The target is 30S ribosomal protein S17 from the Microgenomates group.

Target sequence: MKIFIGKIISNKMNRAAIVEVSFVKKHPLYHKRMQIKRKIHAQNLIGAKNGDLVKITECRPLSKTISFKIQEVVS

Starting binder, a nanobody numbered sequentially along its chain: QVKLQESGGGLVQPGESLTLSCAVSVRDLEPDVMGWYRQAPGKQREMVASIFIGGFPLYLDSVKGRFTVSRDNTKNTVKLQMNSLKPEDTAIYYCNALIVEDDRVNSYWGQGTQVTVSS

The two are predicted to dock like this:
């Protein structure tokens, strides 16, 4: 089960949120640590607001694009 | 064990600068988020600045442009450069680290350092 910490950058009317997550990975060619940002669509049933730091967890797909949920605000 | 050691607080005049520093002692892990919170008397603790492991910073709106957060992942150190300090910045400043362990997000706090900006 995958979990991430990210920032809510947008809330949608249907309780969907866009969460921006940031990772560090080693670049396959340069062997340097690289920042990678991704936007993950997550269900926001707890009422977290734009700008909140949140834990998101993988869940059963709620739609073709939503397979994460906001579990809690972590700030 | 995770230990946080803060330094850099003090008493300053309005418009002056301070640098807060915090060393996060943790074995075999890098904190996913490090940052600074503050609490003034009679107020709730609020996030001032946070920075992800990948270097992406977040700021409280009222400190944007005046404060800069940075981290050194090799030393697990987080710093807060505070410029153009105002009396309303007076608070106890706490270092915070968020570490993802299994399915849990564990939050670790320092003891706090007082920042006082005279009025």
């Amino acid at each position: 089960m995958k979990i991430f910490i990210g920032k809510i950058i947008s809330n949608k009317m249907n309780r969907a949120a866009i969460v921006e997550v940031s990772f560090v990975k080693k670049h396959p060619l340069y062997h340097k640590r690289m920042q990678i940002k991704r936007k993950i669509h997550a269900q926001n049933l707890i009422g977290a607001k734009n700008g909140d730091l949140v834990k998101i967890t993988e869940c059963r797909p709620l739609s073709k694009t939503i397979s994460f949920k906001i579990q809690e605000v972590v700030s | 064990q995770v230990k946080l050691q803060e330094s850099g607080g003090g008493l300053v005049q309005p418009g002056e600068s301070l640098t807060l520093s915090c060393a996060v002692s943790v074995r075999d892990l890098e904190p996913d988020v490090m940052g600074w919170y503050r609490q003034a008397p009679g107020k709730q603790r609020e996030m001032v600045a946070s920075i992800f492991i990948g270097g992406f910073p977040l700021y409280l709106d009222s400190v944007k442009g005046r404060f800069t957060v940075s981290r050194d992942n090799t030393k697990n150190t987080v710093k807060l450069q505070m410029n153009s300090l105002k009396p309303e910045d007076t608070a106890i400043y706490y270092c915070n680290a968020l570490i993802v362990e299994d399915d849990r997000v564990n939050s670790y706090w320092g003891q706090g350092t007082q920042v006082t900006v005279s009025s």

Every structure and outcome here is a computed prediction, and none has been measured in an experiment.

## Trial 1

Does R to G at position 104, in the binder's CDR3, enhance binding?

Prediction: No, it reduces modelled binding. The substitution removes a long, positive side chain and loosens the backbone. Neither version docks reliably, so contacts cannot explain the loss. The starting design remains the template, the best design so far.

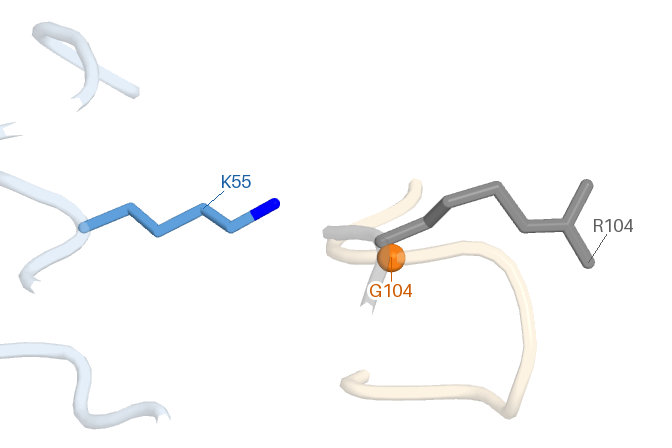
R to G at position 104 is shown with target K55, with the old side chain gray, the new one orange and target residues blue. In every panel, a dashed line is a polar contact in that particular model; the text follows the consensus of the predictions, so the two can differ.

## Trial 2

What is the net effect of S to N at position 50 in CDR2, together with D to E at position 103 in CDR3?

Prediction: No net effect on computed binding. Both side chains grow while keeping their polar or acidic character. The binder still finds no settled position on the target, and the template stays.

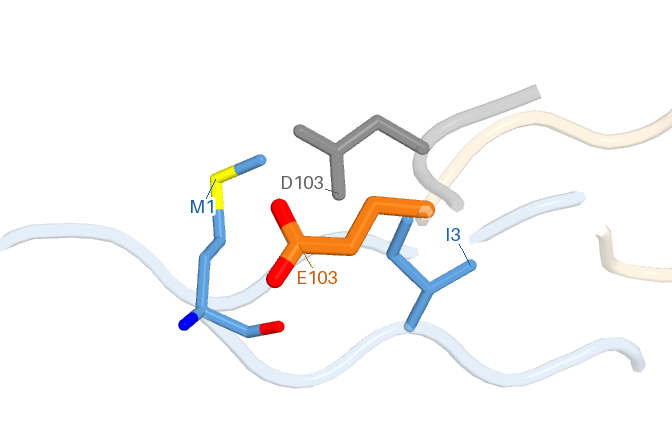
D to E at position 103 is shown with target M1 and I3.

## Trial 3

Say we engineer F to V at position 52, in CDR2. Gain, loss, or no real change?

Prediction: A loss in expected binding. An aromatic ring gives way to a small branched group with less nonpolar surface. With docking uncertain before and after, no particular contact can be blamed. The template keeps F52.

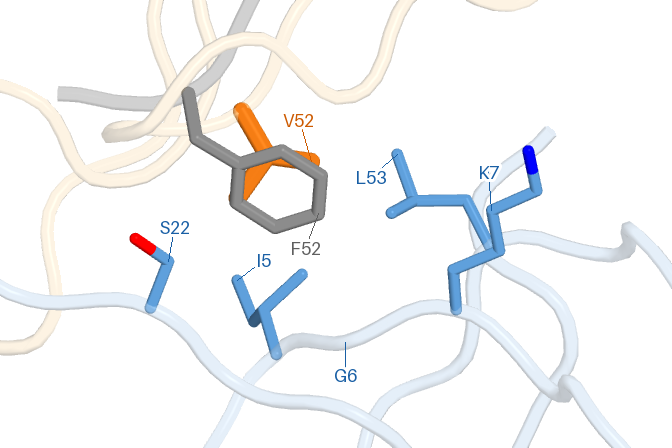
F to V at position 52 is shown with target I5, G6, K7, S22 and L53.

## Trial 4

Does L to I at position 58 in CDR2, with V to L at position 100 in CDR3, enhance binding?

Prediction: Yes, modelled binding improves. A credible complex now appears, with binder I58 against target K7 and L53, and binder L100 against target I3. Both side chains suit these nonpolar surfaces, which include the hydrocarbon stem of the lysine. Neither substitution can be credited alone, and both enter the template.

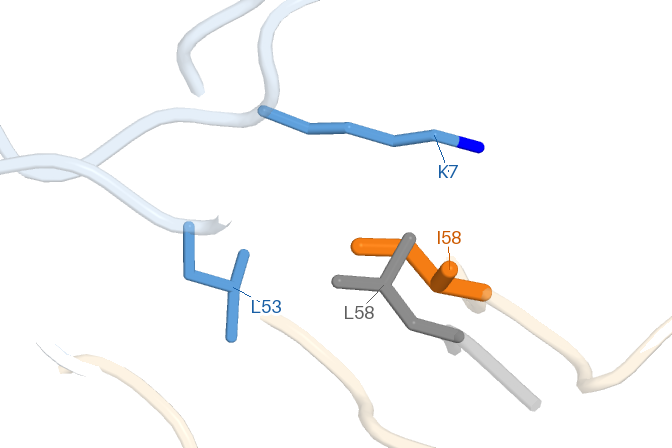
L to I at position 58 is shown with target K7 and L53.

## Trial 5

What is the net effect of altering the template with F to V at position 56, in CDR2?

Prediction: No net effect on computed binding. Valine rests against target S22 and K37 just as phenylalanine does, suggesting that a smaller nonpolar group suffices in this template. F56 is retained.

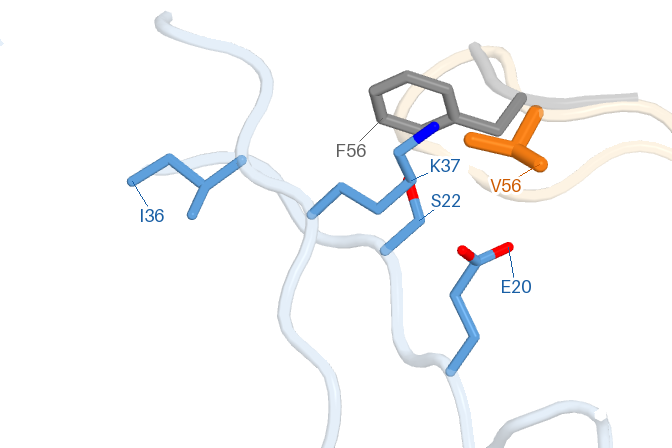
F to V at position 56 is shown with target E20, S22, I36 and K37.

## Trial 6

Suppose we introduce I to Y at position 58. Gain, loss, or no real change?

Prediction: A large gain in expected binding. Isoleucine touches target K7 and L53, whereas tyrosine lies against K7 and E20 and hydrogen-bonds to E20. A ring that can cover a lysine stem while offering a hydroxyl to a nearby carboxylate probably explains the advantage.

Elsewhere, binder L98 gains contact with target I5, while target S22 loses its contact with binder F52 and its hydrogen bond to the binder's G54 backbone. Y58 joins the template.

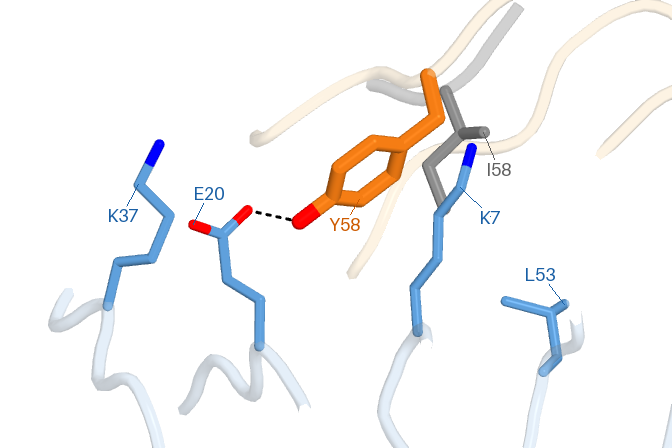
I to Y at position 58 is shown with target K7, E20, K37 and L53.

## Trial 7

Does G to D at position 54, in CDR2, enhance binding?

Prediction: No, it reduces modelled binding. Glycine only grazes target S22, V24 and Q35. Aspartate contacts S22 and Q35, hydrogen-bonds to S22 and forms a salt bridge with target K37. The binder's I53 backbone also bonds to Q35, and binder F52 replaces F56 against S22.

These additions do not explain the loss, though stripping water from a charged group may cost more than they return. The template keeps G54.

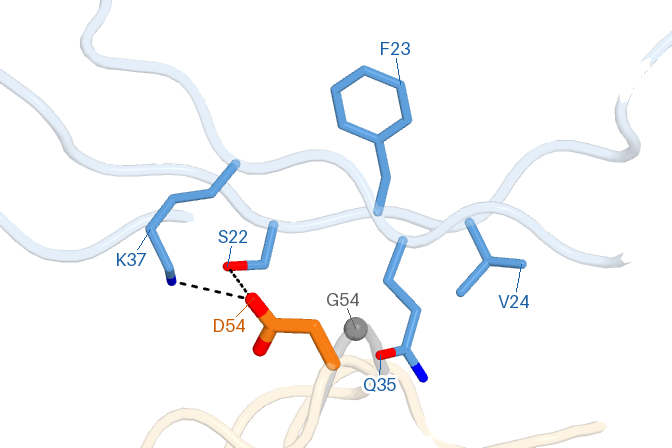
G to D at position 54 is shown with target S22, F23, V24, Q35 and K37.

## Trial 8

What is the net effect of V to T at position 33 in CDR1, combined with F to L at position 56?

Prediction: A large net loss in computed binding. In the template, V33 brushes target I5 and L53, and F56 sits against target S22, Q35 and K37. The variant no longer docks reliably. A hydroxyl beside nonpolar residues may be unwelcome, or the ring may now matter more than in trial 5, but the effects cannot be separated. Neither substitution is kept.

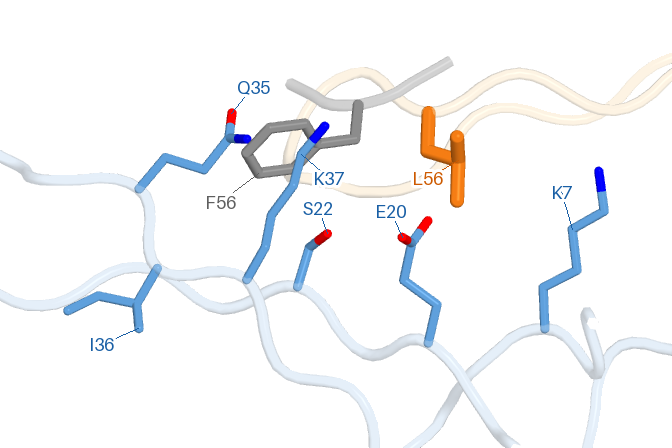
F to L at position 56 is shown with target K7, E20, S22, Q35, I36 and K37.

## Trial 9

Say we engineer F to L at position 52. Gain, loss, or no real change?

Prediction: No real change in expected binding. Phenylalanine covers target I5, G6 and L53, while leucine turns to target V21 and S22. Binder V33 closes in on target I5 and L53, and binder I53 meets target F23, which may compensate for the missing ring. The template is unchanged.

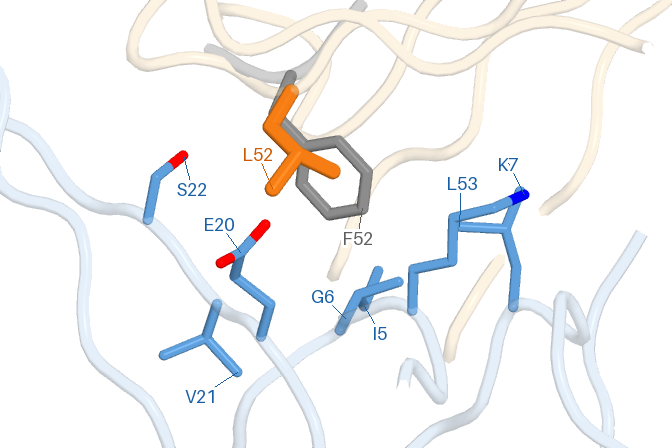
F to L at position 52 is shown with target I5, G6, K7, E20, V21, S22 and L53.

## Trial 10

Does V to M at position 105, in CDR3, enhance binding?

Prediction: No, it greatly reduces modelled binding. Valine nestles among target I5, K55 and V74, and with methionine no dependable complex forms. Both are nonpolar, so the longer, more flexible chain may simply not fit. V105 stays.

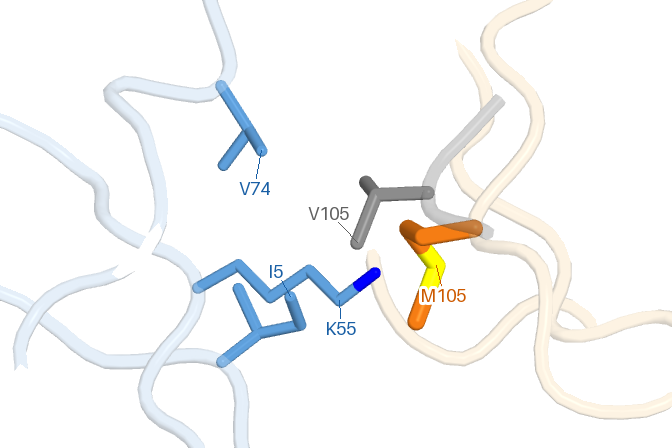
V to M at position 105 is shown with target I5, K55 and V74.

## Trial 11

What is the net effect of altering the template with L to S at position 100?

Prediction: A large net loss in computed binding. Leucine presses against target I3, whereas serine loses that contact and only skims target I5. A short, polar side chain seems unable to cover this hydrophobic spot. L100 stays.

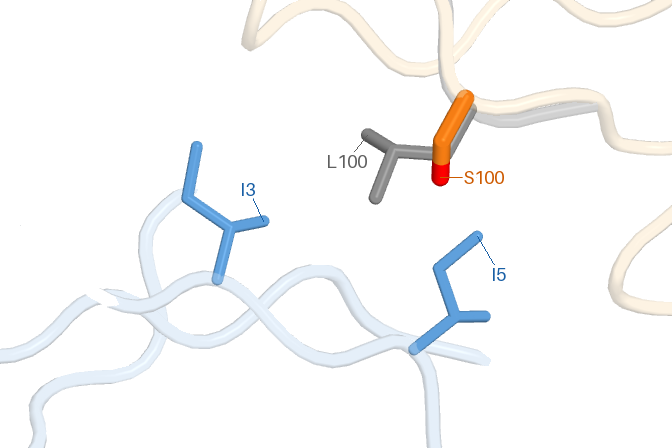
L to S at position 100 is shown with target I3 and I5.

## Trial 12

Suppose we introduce G to A at position 54. Gain, loss, or no real change?

Prediction: A gain in expected binding. Where glycine makes only glancing contact, alanine settles against target F23 and Q35. Its methyl group plausibly fills a small gap and steadies the loop without bringing the charge that aspartate does. A54 enters the template.

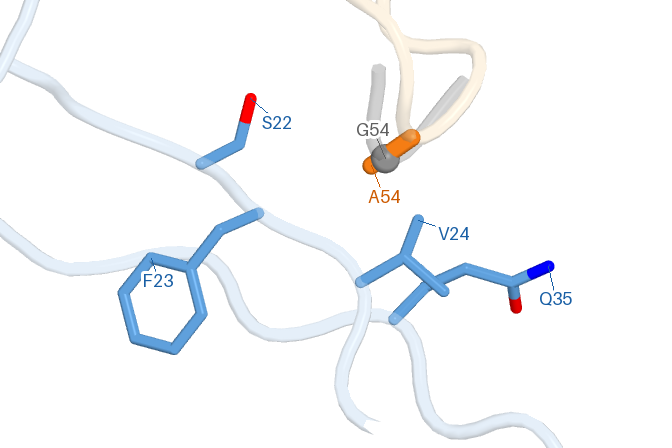
G to A at position 54 is shown with target S22, F23, V24 and Q35.

## Trial 13

Does F to L at position 52, paired with V to L at position 105, enhance binding?

Prediction: No, it greatly reduces modelled binding. In the template, F52 and V105 both touch target I5, with F52 also on target G6 and L53, and V105 on target K55 and V74. The variant has no trustworthy placement. Reshaping two contacts with the same patch may be too disruptive, though this trial cannot divide the blame. Neither substitution is kept.

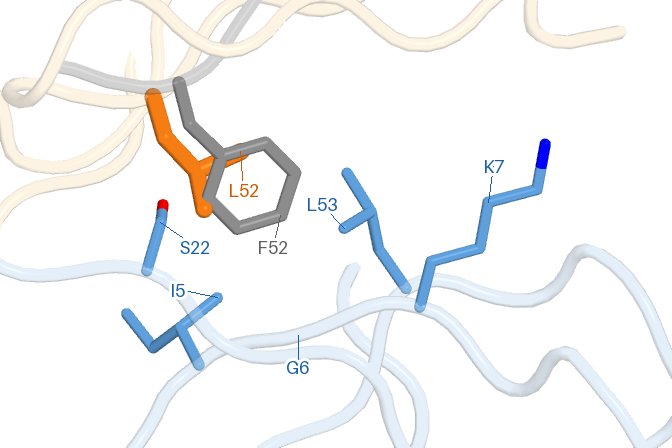
F to L at position 52 is shown with target I5, G6, K7, S22 and L53.

## Trial 14

What is the net effect of F to L at position 52 alone, now that the template carries A54?

Prediction: A large net loss in computed binding. Leucine again leaves target I5, G6 and L53 for V21 and S22. Binder V33 gains target L53, binder I53 gains target F23, and the binder's A54 backbone bonds to S22. However, binder M47, A54 and F56 lose target L53, F23 and Q35, respectively.

The same substitution is neutral alongside G54 in trial 9, so the rearrangement probably conflicts with the packing that alanine provides. F52 stays.

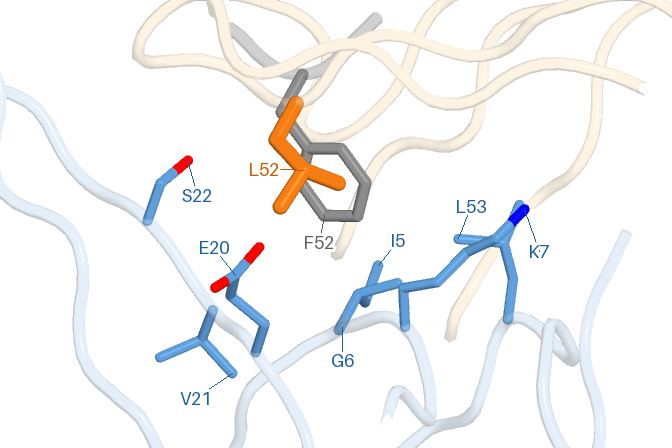
F to L at position 52 is shown with target I5, G6, K7, E20, V21, S22 and L53.

## Trial 15

Say we engineer D to G at position 32 in CDR1, along with Y to L at position 58. Gain, loss, or no real change?

Prediction: A large loss in expected binding. Binder D32 normally touches target I5, and Y58 engages target K7 and E20, but the variant fails to dock convincingly. Leucine cannot supply tyrosine's hydrogen bond, a likely cost given trial 6, although glycine may also unsettle CDR1. The template keeps both residues.

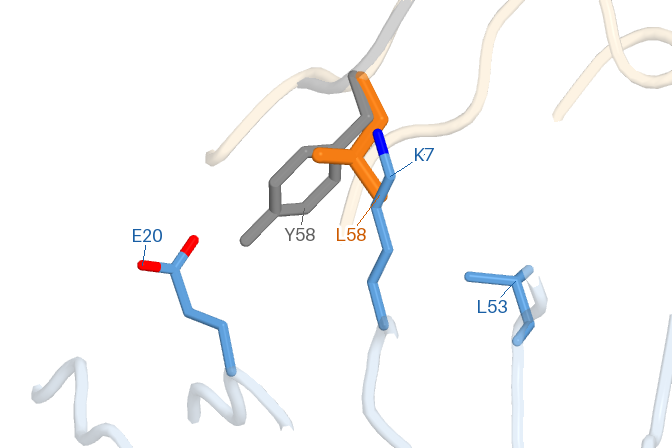
Y to L at position 58, with the variant laid onto the template's pose, is shown with target K7, E20 and L53.

## Trial 16

Does I to Y at position 53, in the binder's CDR2, enhance binding?

Prediction: Yes, modelled binding improves. Isoleucine scarcely reaches target V24 and R33, while tyrosine rests squarely on V24. The longer, broader side chain probably buries more of that nonpolar surface. Y53 joins the template.

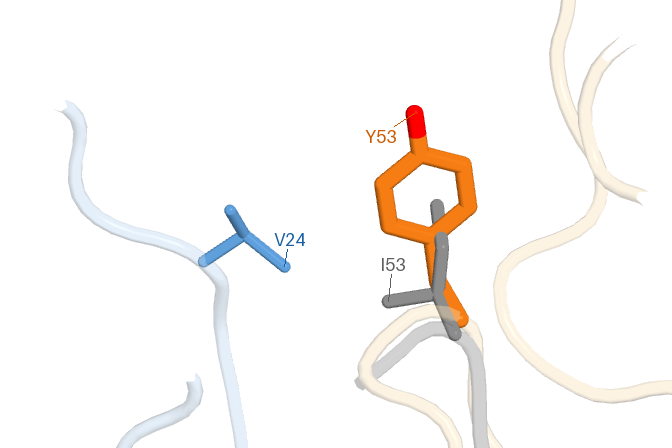
I to Y at position 53 is shown with target V24.

## Trial 17

What is the net effect of altering the template with V to I at position 105?

Prediction: A large net loss in computed binding. Isoleucine touches the same target residues as valine, I5, K55 and V74, so the contacts leave the result unexplained. Together with the methionine variant, it suggests little room for extra bulk. V105 stays.

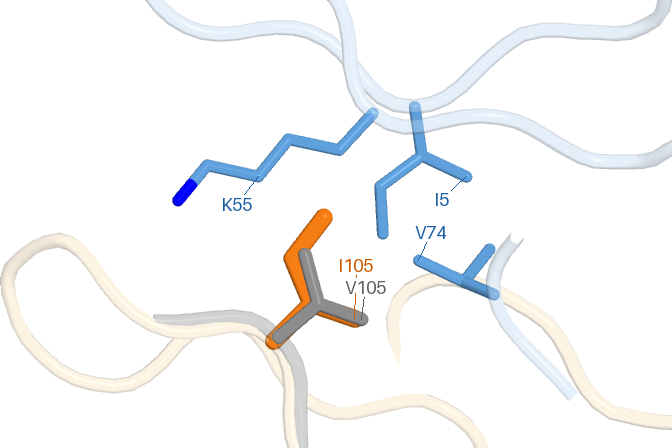
V to I at position 105 is shown with target I5, K55 and V74.

## Trial 18

Suppose we introduce S to K at position 50. Gain, loss, or no real change?

Prediction: A large loss in expected binding. Serine lightly touches target L53, and lysine presses against it. The binder's A54 backbone gains a hydrogen bond to target Q35, but binder M47 loses target L53 and binder L98 loses target I5. The long, charged side chain appears to displace nonpolar packing. S50 stays.

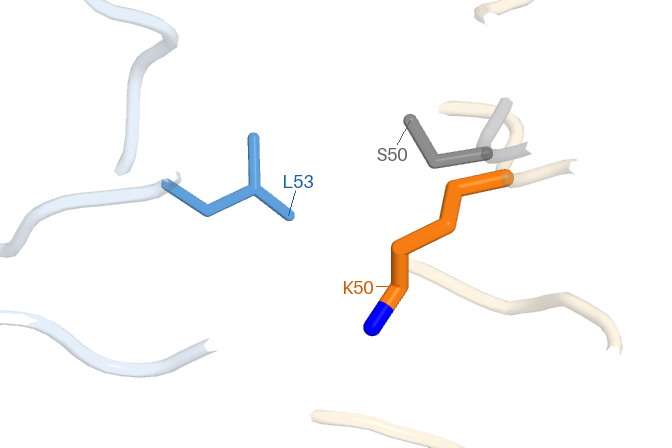
S to K at position 50 is shown with target L53.

## What the target wants

The best design is the template from trial 16, which carries Y53, A54, Y58 and L100. It docks confidently and is predicted to bind far better than the start.

Final sequence: QVKLQESGGGLVQPGESLTLSCAVSVRDLEPDVMGWYRQAPGKQREMVASIFYAGFPYYLDSVKGRFTVSRDNTKNTVKLQMNSLKPEDTAIYYCNALILEDDRVNSYWGQGTQVTVSS

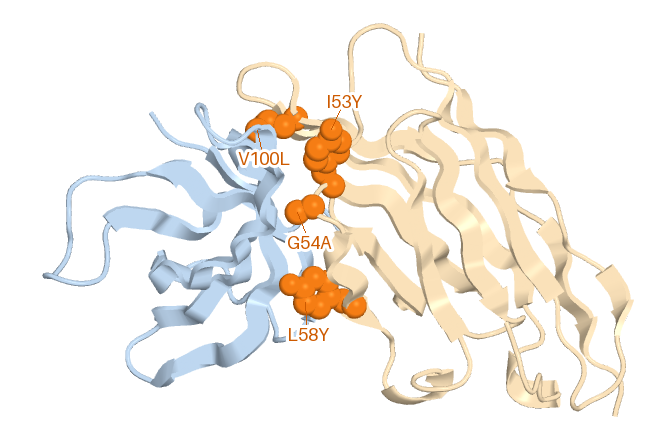
The whole final complex is shown with the target pale blue, the binder pale orange and the side chains that differ from the start as orange spheres.

The predictions favor nonpolar coverage of the target's strands around I3, I5, L53 and V74. On the binder, that means leucine at 100, a compact valine at 105 and phenylalanine at 52, supported by L98, D32 and framework M47. At the edge of this patch, binder Y37 touches target S75 and the binder's D103 backbone hydrogen-bonds to target K55.

In CDR2, they favor tyrosine at 58 for target K7 and E20, tyrosine at 53 for target V24, and a small, uncharged alanine at 54 beside target S22, F23 and Q35. Binder F56 covers target S22, Q35 and K37, although valine is tolerated in an earlier template.

They disfavor extra bulk at binder position 105, serine at 100, aspartate at 54, lysine at 50, and leucine at 52 once A54 is present.